Side chains at the interface of a minibinder and a ribosomal subunit interface protein

We start with a helical minibinder of 80 residues that lays its third and fourth helices against a ribosomal subunit interface protein from the Parcubacteria group. Every structure and outcome we discuss is computed, and none comes from an experiment.

Target sequence: MRVVIKGKNTLLTPPIKKYIEQKLIRPTEKLLGGRAQEDVLLELELARTTRHHRKGQVWFAEANLKLGKHLIRAEHEGEGPHEVIDLVENELTREIKSFKERSKTKEIRGARKLKRMLKRV

Starting design: MKTVEEYYKEALSILGEGRDAAKAFAQKLVDEGADLKTLEDLGRLLSAASKEAEKNGDKEQARELGWIADAIQFQMEKMQ

The binder's third helix runs along a helical face of the target, past Pro14, Pro15, Tyr19, Gln22 and Lys23. Its fourth helix meets the target loop carrying Thr10, Leu11 and Thr13, and reaches Arg48 on a strand. Both helices touch the target's His82. At each step we edit the working design, meaning the best so far, and compare the variant with it.

1. We begin on the fourth helix with Q73L and F74Y. Gln73 hydrogen-bonds to the target's Thr13 and Leu11 backbone and rests against Ile16, while Phe74 only grazes Arg48. The variant underperforms badly in silico, with no reliable placement on the target. Leucine cannot make glutamine's hydrogen bonds, a plausible cause, although we cannot separate the two edits.

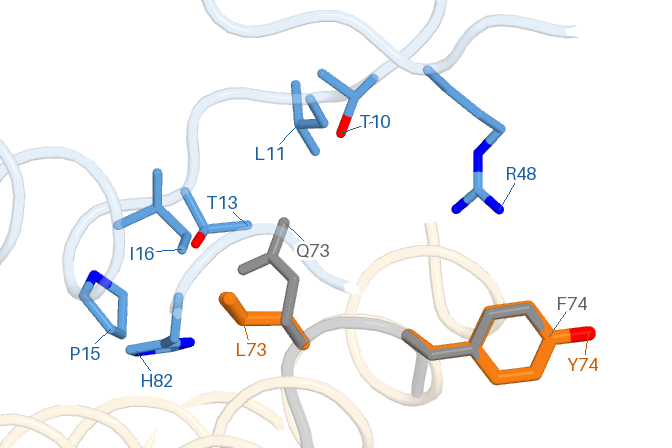
Q73L and F74Y overlaid on the earlier pose, with old side chains gray, new ones orange, and target residues including Leu11, Thr13 and Arg48 blue. Only one of the repeated predictions is pictured each time, with dashes for its possible hydrogen bonds; only those that persist from model to model count as bonds in the text.

2. Now we pair E54T with Q73E. Glu54, on the third helix, forms a salt bridge with the target's Lys23 but lies near the acidic Asp86 and Glu89; Gln73 holds the target loop. Predicted binding is far weaker, and no clear pose emerges. Glutamate keeps glutamine's shape but adds a charge and loses the amide hydrogen-bond donor, which may matter here. Thr54 could also contribute.

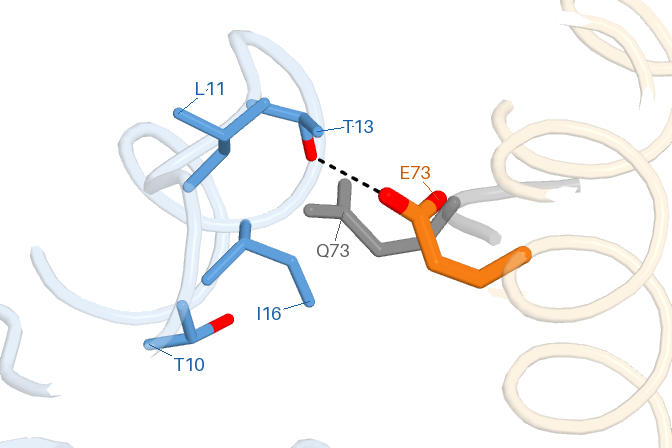
Q73E beside the target's Thr10, Leu11, Thr13 and Ile16.

3. The edit R19K changes a second-helix arginine that just brushes the target's Glu79. This variant underperforms in silico, and its position on the target becomes uncertain. Lysine keeps the positive charge, and so faint a contact does little to explain the result.

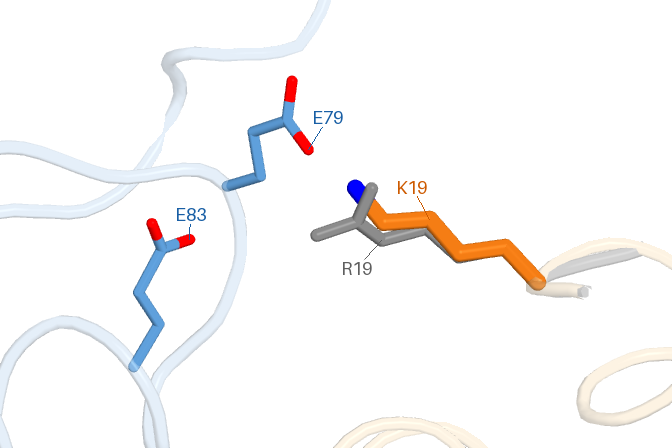
R19K overlaid on the earlier pose, near the target's Glu79 and Glu83.

4. With Q73Y we change only the glutamine bonded to the target's Leu11 and Thr13. The modelled interface deteriorates sharply, leaving no dependable pose. Here the loss belongs to position 73 alone. A rigid aromatic ring probably cannot fit against the loop and reproduce the amide's hydrogen bonds.

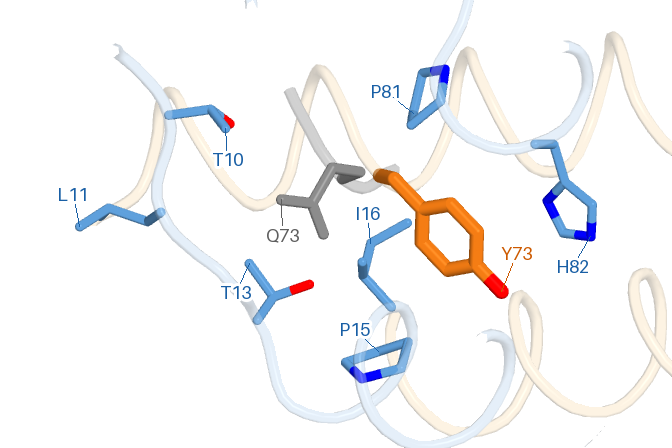
Q73Y among target residues including Leu11, Thr13, Ile16 and His82.

5. On the third helix, E40F replaces a glutamate lying against the target's Pro14 and Pro15. The result is much weaker predicted binding, without a settled pose. Aromatic rings often pack well on proline, so the contacts offer no obvious explanation. Perhaps this site suits a flexible, polar side chain.

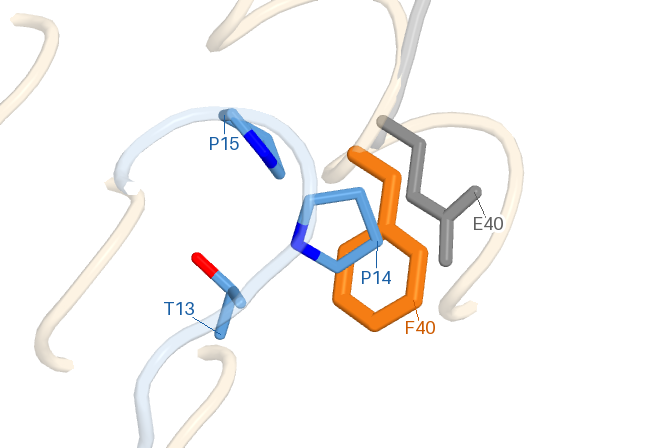
E40F next to the target's Thr13, Pro14 and Pro15.

6. This step combines Q73W and E77S. Alongside Gln73 and its bonds to the loop, Glu77 hydrogen-bonds to the target's Thr10, touches Leu11 and forms a salt bridge with Arg48. In silico, the pair underperforms by a wide margin and cannot be placed with confidence. Tryptophan probably shares tyrosine's difficulty at position 73, and serine may be too short to take over from Glu77.

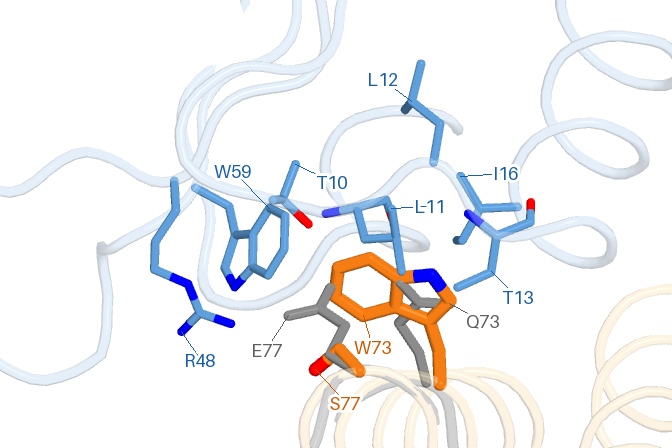
Q73W and E77S overlaid on the earlier pose, with the target's Thr10, Leu11, Thr13 and Arg48.

7. Next come E40I and D70L. Glu40 sits against the target's two prolines, while Asp70, on the fourth helix, lies against Gly80 and Pro81 and hydrogen-bonds to the backbone and side chain of His82. We see a large deterioration of the modelled interface, with no trustworthy pose. Both edits put a hydrocarbon in place of a carboxylate, and either loss of polarity could be responsible.

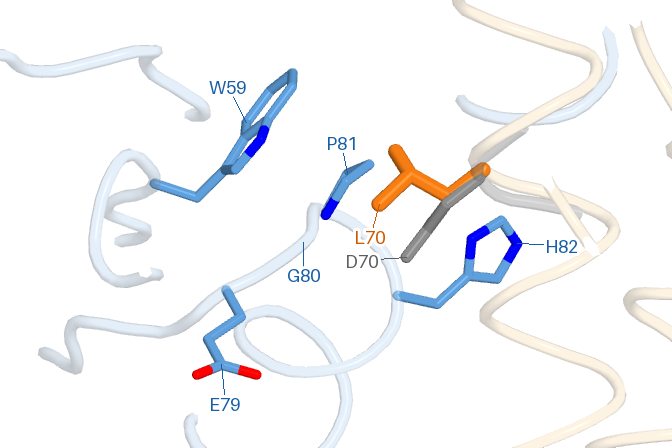
D70L overlaid on the earlier pose, by the target's Gly80, Pro81 and His82.

8. Consider K51F together with D70N. Lys51, on the third helix, lies along the target's Gln22 and Lys23, and Asp70 bonds to His82. Predicted binding is again far weaker, and the arrangement is unresolved. A ring may fit poorly where the flexible lysine lies, or asparagine may alter the bonding to His82; this pair cannot tell us which.

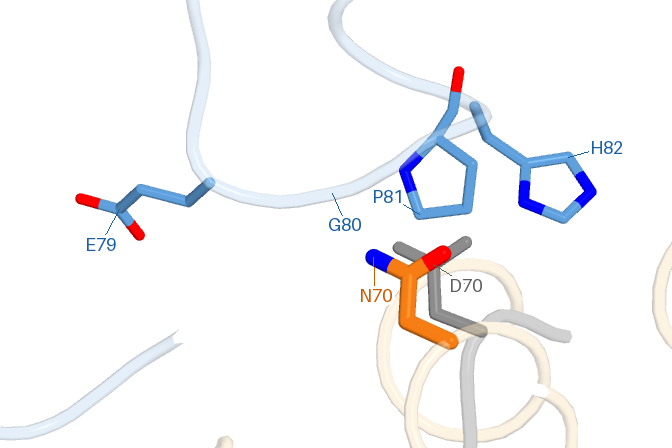
D70N with the target's Glu79, Gly80, Pro81 and His82.

9. In K51W, the lysine beside the target's Gln22 and Lys23 changes by itself. The variant underperforms in silico and has no well-defined pose. One reading, consistent with the phenylalanine variant, is that these polar neighbours suit a slender, flexible chain better than a bulky ring.

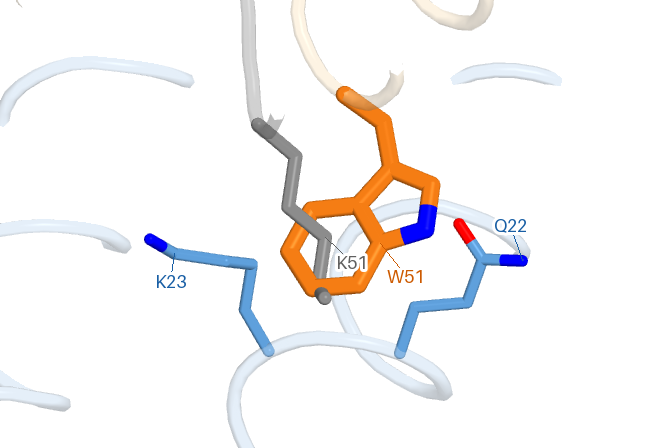
K51W beside the target's Gln22 and Lys23.

10. Still on the starting design, we make R44M, where the third-helix arginine rests on the target's Pro15. The modelled interface improves. Met44 keeps that contact and also reaches the target's Lys18. Methionine likely suits the nonpolar proline ring and the lysine's hydrocarbon stem without bringing another positive charge close. We carry R44M forward.

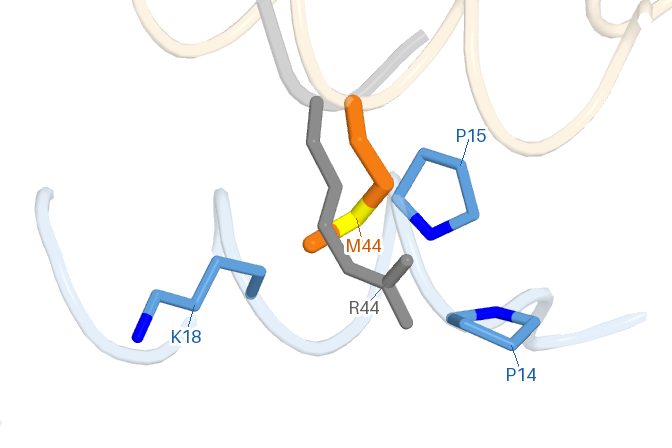
R44M with the target's Pro14, Pro15 and Lys18.

11. Further along that helix, S50V replaces a serine that scarcely reaches the target's Tyr19. Predicted binding is stronger. Val50 now sits against Tyr19, and its methyl groups probably give the ring a better nonpolar partner. The gain comes even though Glu40 loses its packing against the target's Pro15, and Ala69 and Asp70 lose theirs against His82. S50V joins the working design.

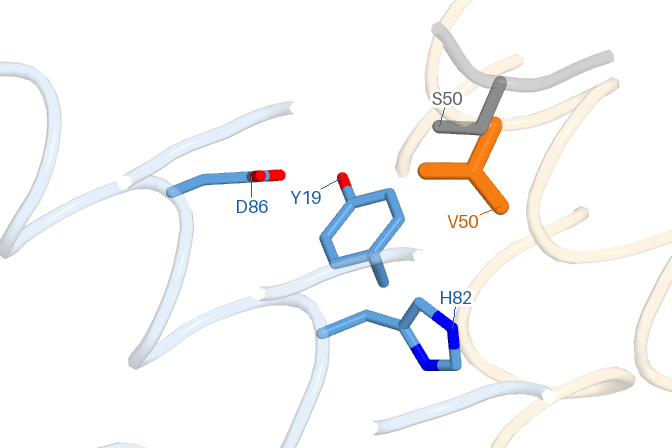
S50V near the target's Tyr19, His82 and Asp86.

12. We now try E40L and E77Y. In the working design, Glu40 touches the target's Pro14, while Glu77 hydrogen-bonds to Thr10 and lies against Thr10 and Leu11. The variant underperforms heavily in silico. Leu40 touches both prolines and Tyr77 keeps the loop packing, but the Thr10 hydrogen bond disappears. Elsewhere, Val50 gains packing with the target's His82 and Arg19 loses packing with Glu79. Added nonpolar contact apparently cannot offset the lost polar groups, though neither edit is isolated.

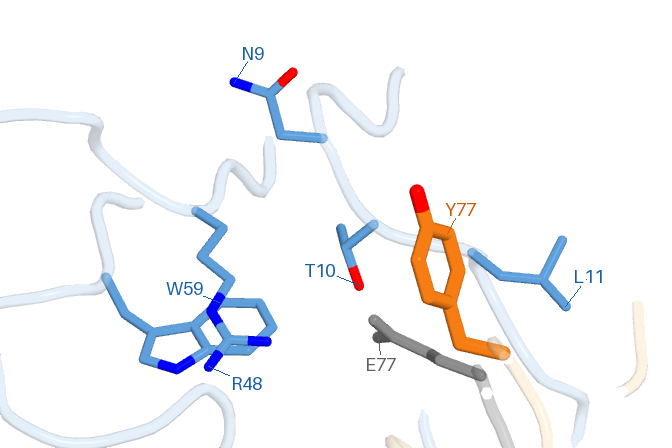
E77Y among target residues including Thr10, Leu11 and Arg48.

13. The edit M44V shortens the side chain lying across the target's Pro15 and Lys18. Predicted binding weakens. Yet Val44 touches both residues, so the local contacts do not explain the drop. Small shifts elsewhere might matter: Ser47 and Ala69 gain packing with the target's Tyr19 and His82 respectively, while Arg19 loses packing with Glu79. We keep Met44.

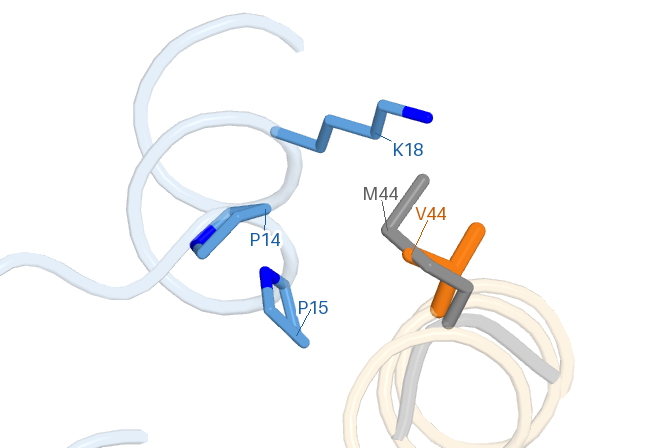
M44V against the target's Pro14, Pro15 and Lys18.

14. Back on the fourth helix, we combine F74Q and M76T. Phe74 skims the target's Arg48, and Met76 covers Thr13 and Pro15. The modelled interface deteriorates greatly. Gln74 now rests against Arg48, but Thr76 loses Pro15 and hardly reaches Thr13. Losing methionine's long nonpolar chain seems the likelier cause, although the edits are only tested together.

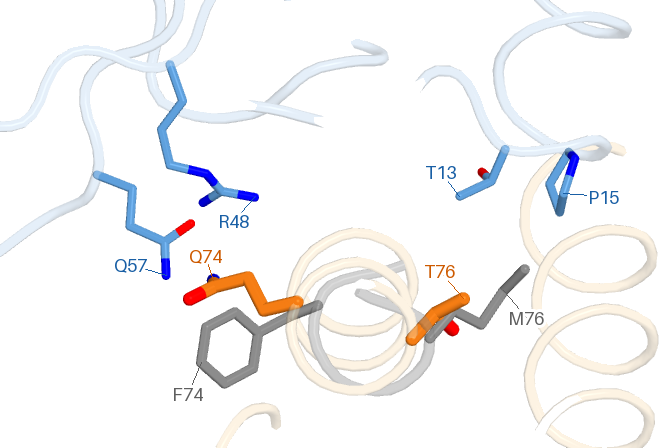
F74Q and M76T with the target's Thr13, Pro15, Arg48 and Gln57.

15. Here R19K comes with E54Y. In the working design, Arg19 meets the target's Glu79 through packing, a salt bridge and a backbone hydrogen bond, while Glu54 sits near the like-charged Asp86. The pair outperforms the working design in silico. Lys19 retains just the salt bridge, and Tyr54 lies against Asp86. Trading charge repulsion for packing is a plausible reason, particularly as R19K alone underperforms in step 3, but that background differs and E54Y is not isolated. Both edits go forward.

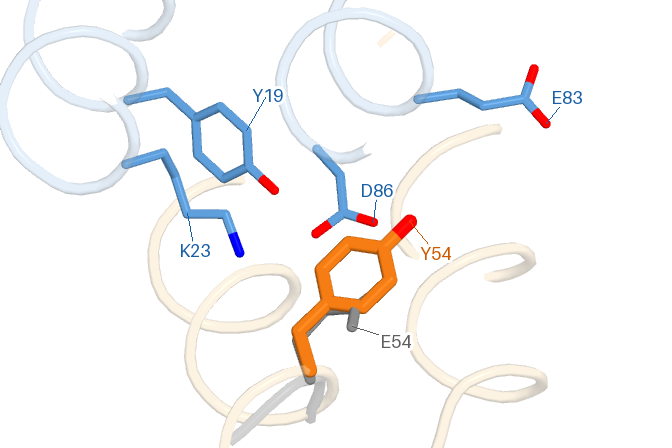
E54Y near the target's Tyr19, Lys23, Glu83 and Asp86.

16. We apply M44V alongside D70S. Met44 now spans the target's Pro14, Pro15 and Lys18, while Asp70 touches Pro81 and hydrogen-bonds to His82. Predicted binding is about the same. Val44 keeps Pro15 and Lys18, Ser70 only brushes Gly80 and Pro81, and the binder's Ser47 gains packing with Tyr19. Asp70's hydrogen bond therefore seems dispensable here, though the contacts leave unclear why valine's earlier cost does not show. Neither edit is kept.

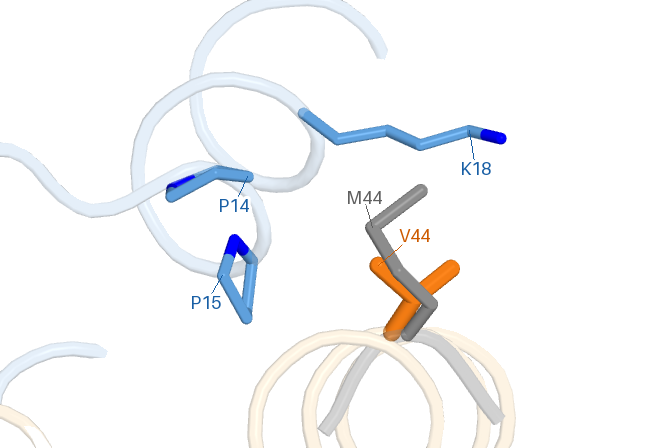
M44V beside the target's Pro14, Pro15 and Lys18.

17. Take F74G with E77N. Phe74 has no consistent target contact, whereas Glu77 hydrogen-bonds to the target's Thr10 and Leu11 backbone and pairs with Arg48. The modelled interface holds roughly level. Gly74 has no steady partner either, and Asn77 preserves both hydrogen bonds while giving up the salt bridge and Leu11 packing. This suggests that bonding to the loop matters more than charge at position 77. The working design stays as it is.

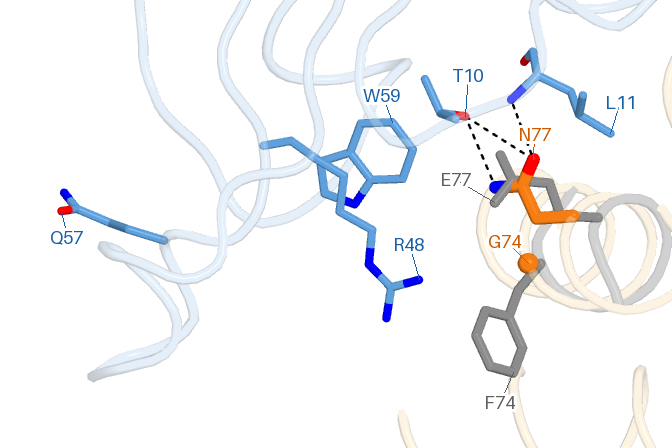
E77N and F74G with target residues including Thr10, Leu11 and Arg48.

The best design overall carries R19K, R44M, S50V and E54Y. It far outperforms the starting design in silico, and its interface is predicted with confidence.

Final design: MKTVEEYYKEALSILGEGKDAAKAFAQKLVDEGADLKTLEDLGMLLSAAVKEAYKNGDKEQARELGWIADAIQFQMEKMQ

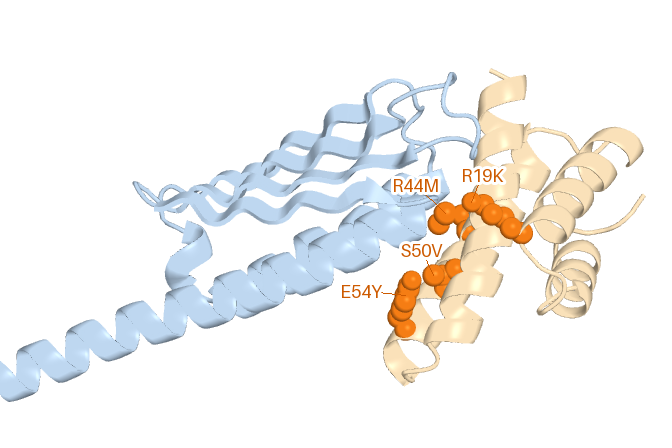
The whole final complex, with the target pale blue, the binder pale orange, and side chains that differ from the start as orange spheres.

So what does this target want from a binder? Along its loop at Thr10, Leu11 and Thr13, the predictions favor hydrogen-bonding partners: glutamine at binder position 73, and glutamate or asparagine at 77. Every variant replacing Gln73 has much weaker predicted binding, although only tyrosine is tested alone.

On the target's helical face, the predictions favor nonpolar packing, with the binder's Met44 across Pro14, Pro15 and Lys18, Val50 against Tyr19, and probably Met76 over Thr13 and Pro15. They also favor, as a pair, an uncharged Tyr54 beside the target's Asp86 and a positive Lys19 facing Glu79. The binder's Ser47 and Asp70 hydrogen-bond to His82, though serine at 70, like glycine at 74, is tolerated in the combination tried.

The same predictions caution against adding hydrophobic bulk indiscriminately. They argue for avoiding nonpolar replacements for Glu40, aromatic rings at 51 and 73, and probably a short side chain at 76 or any residue at 77 that gives up its hydrogen bonds to the target loop.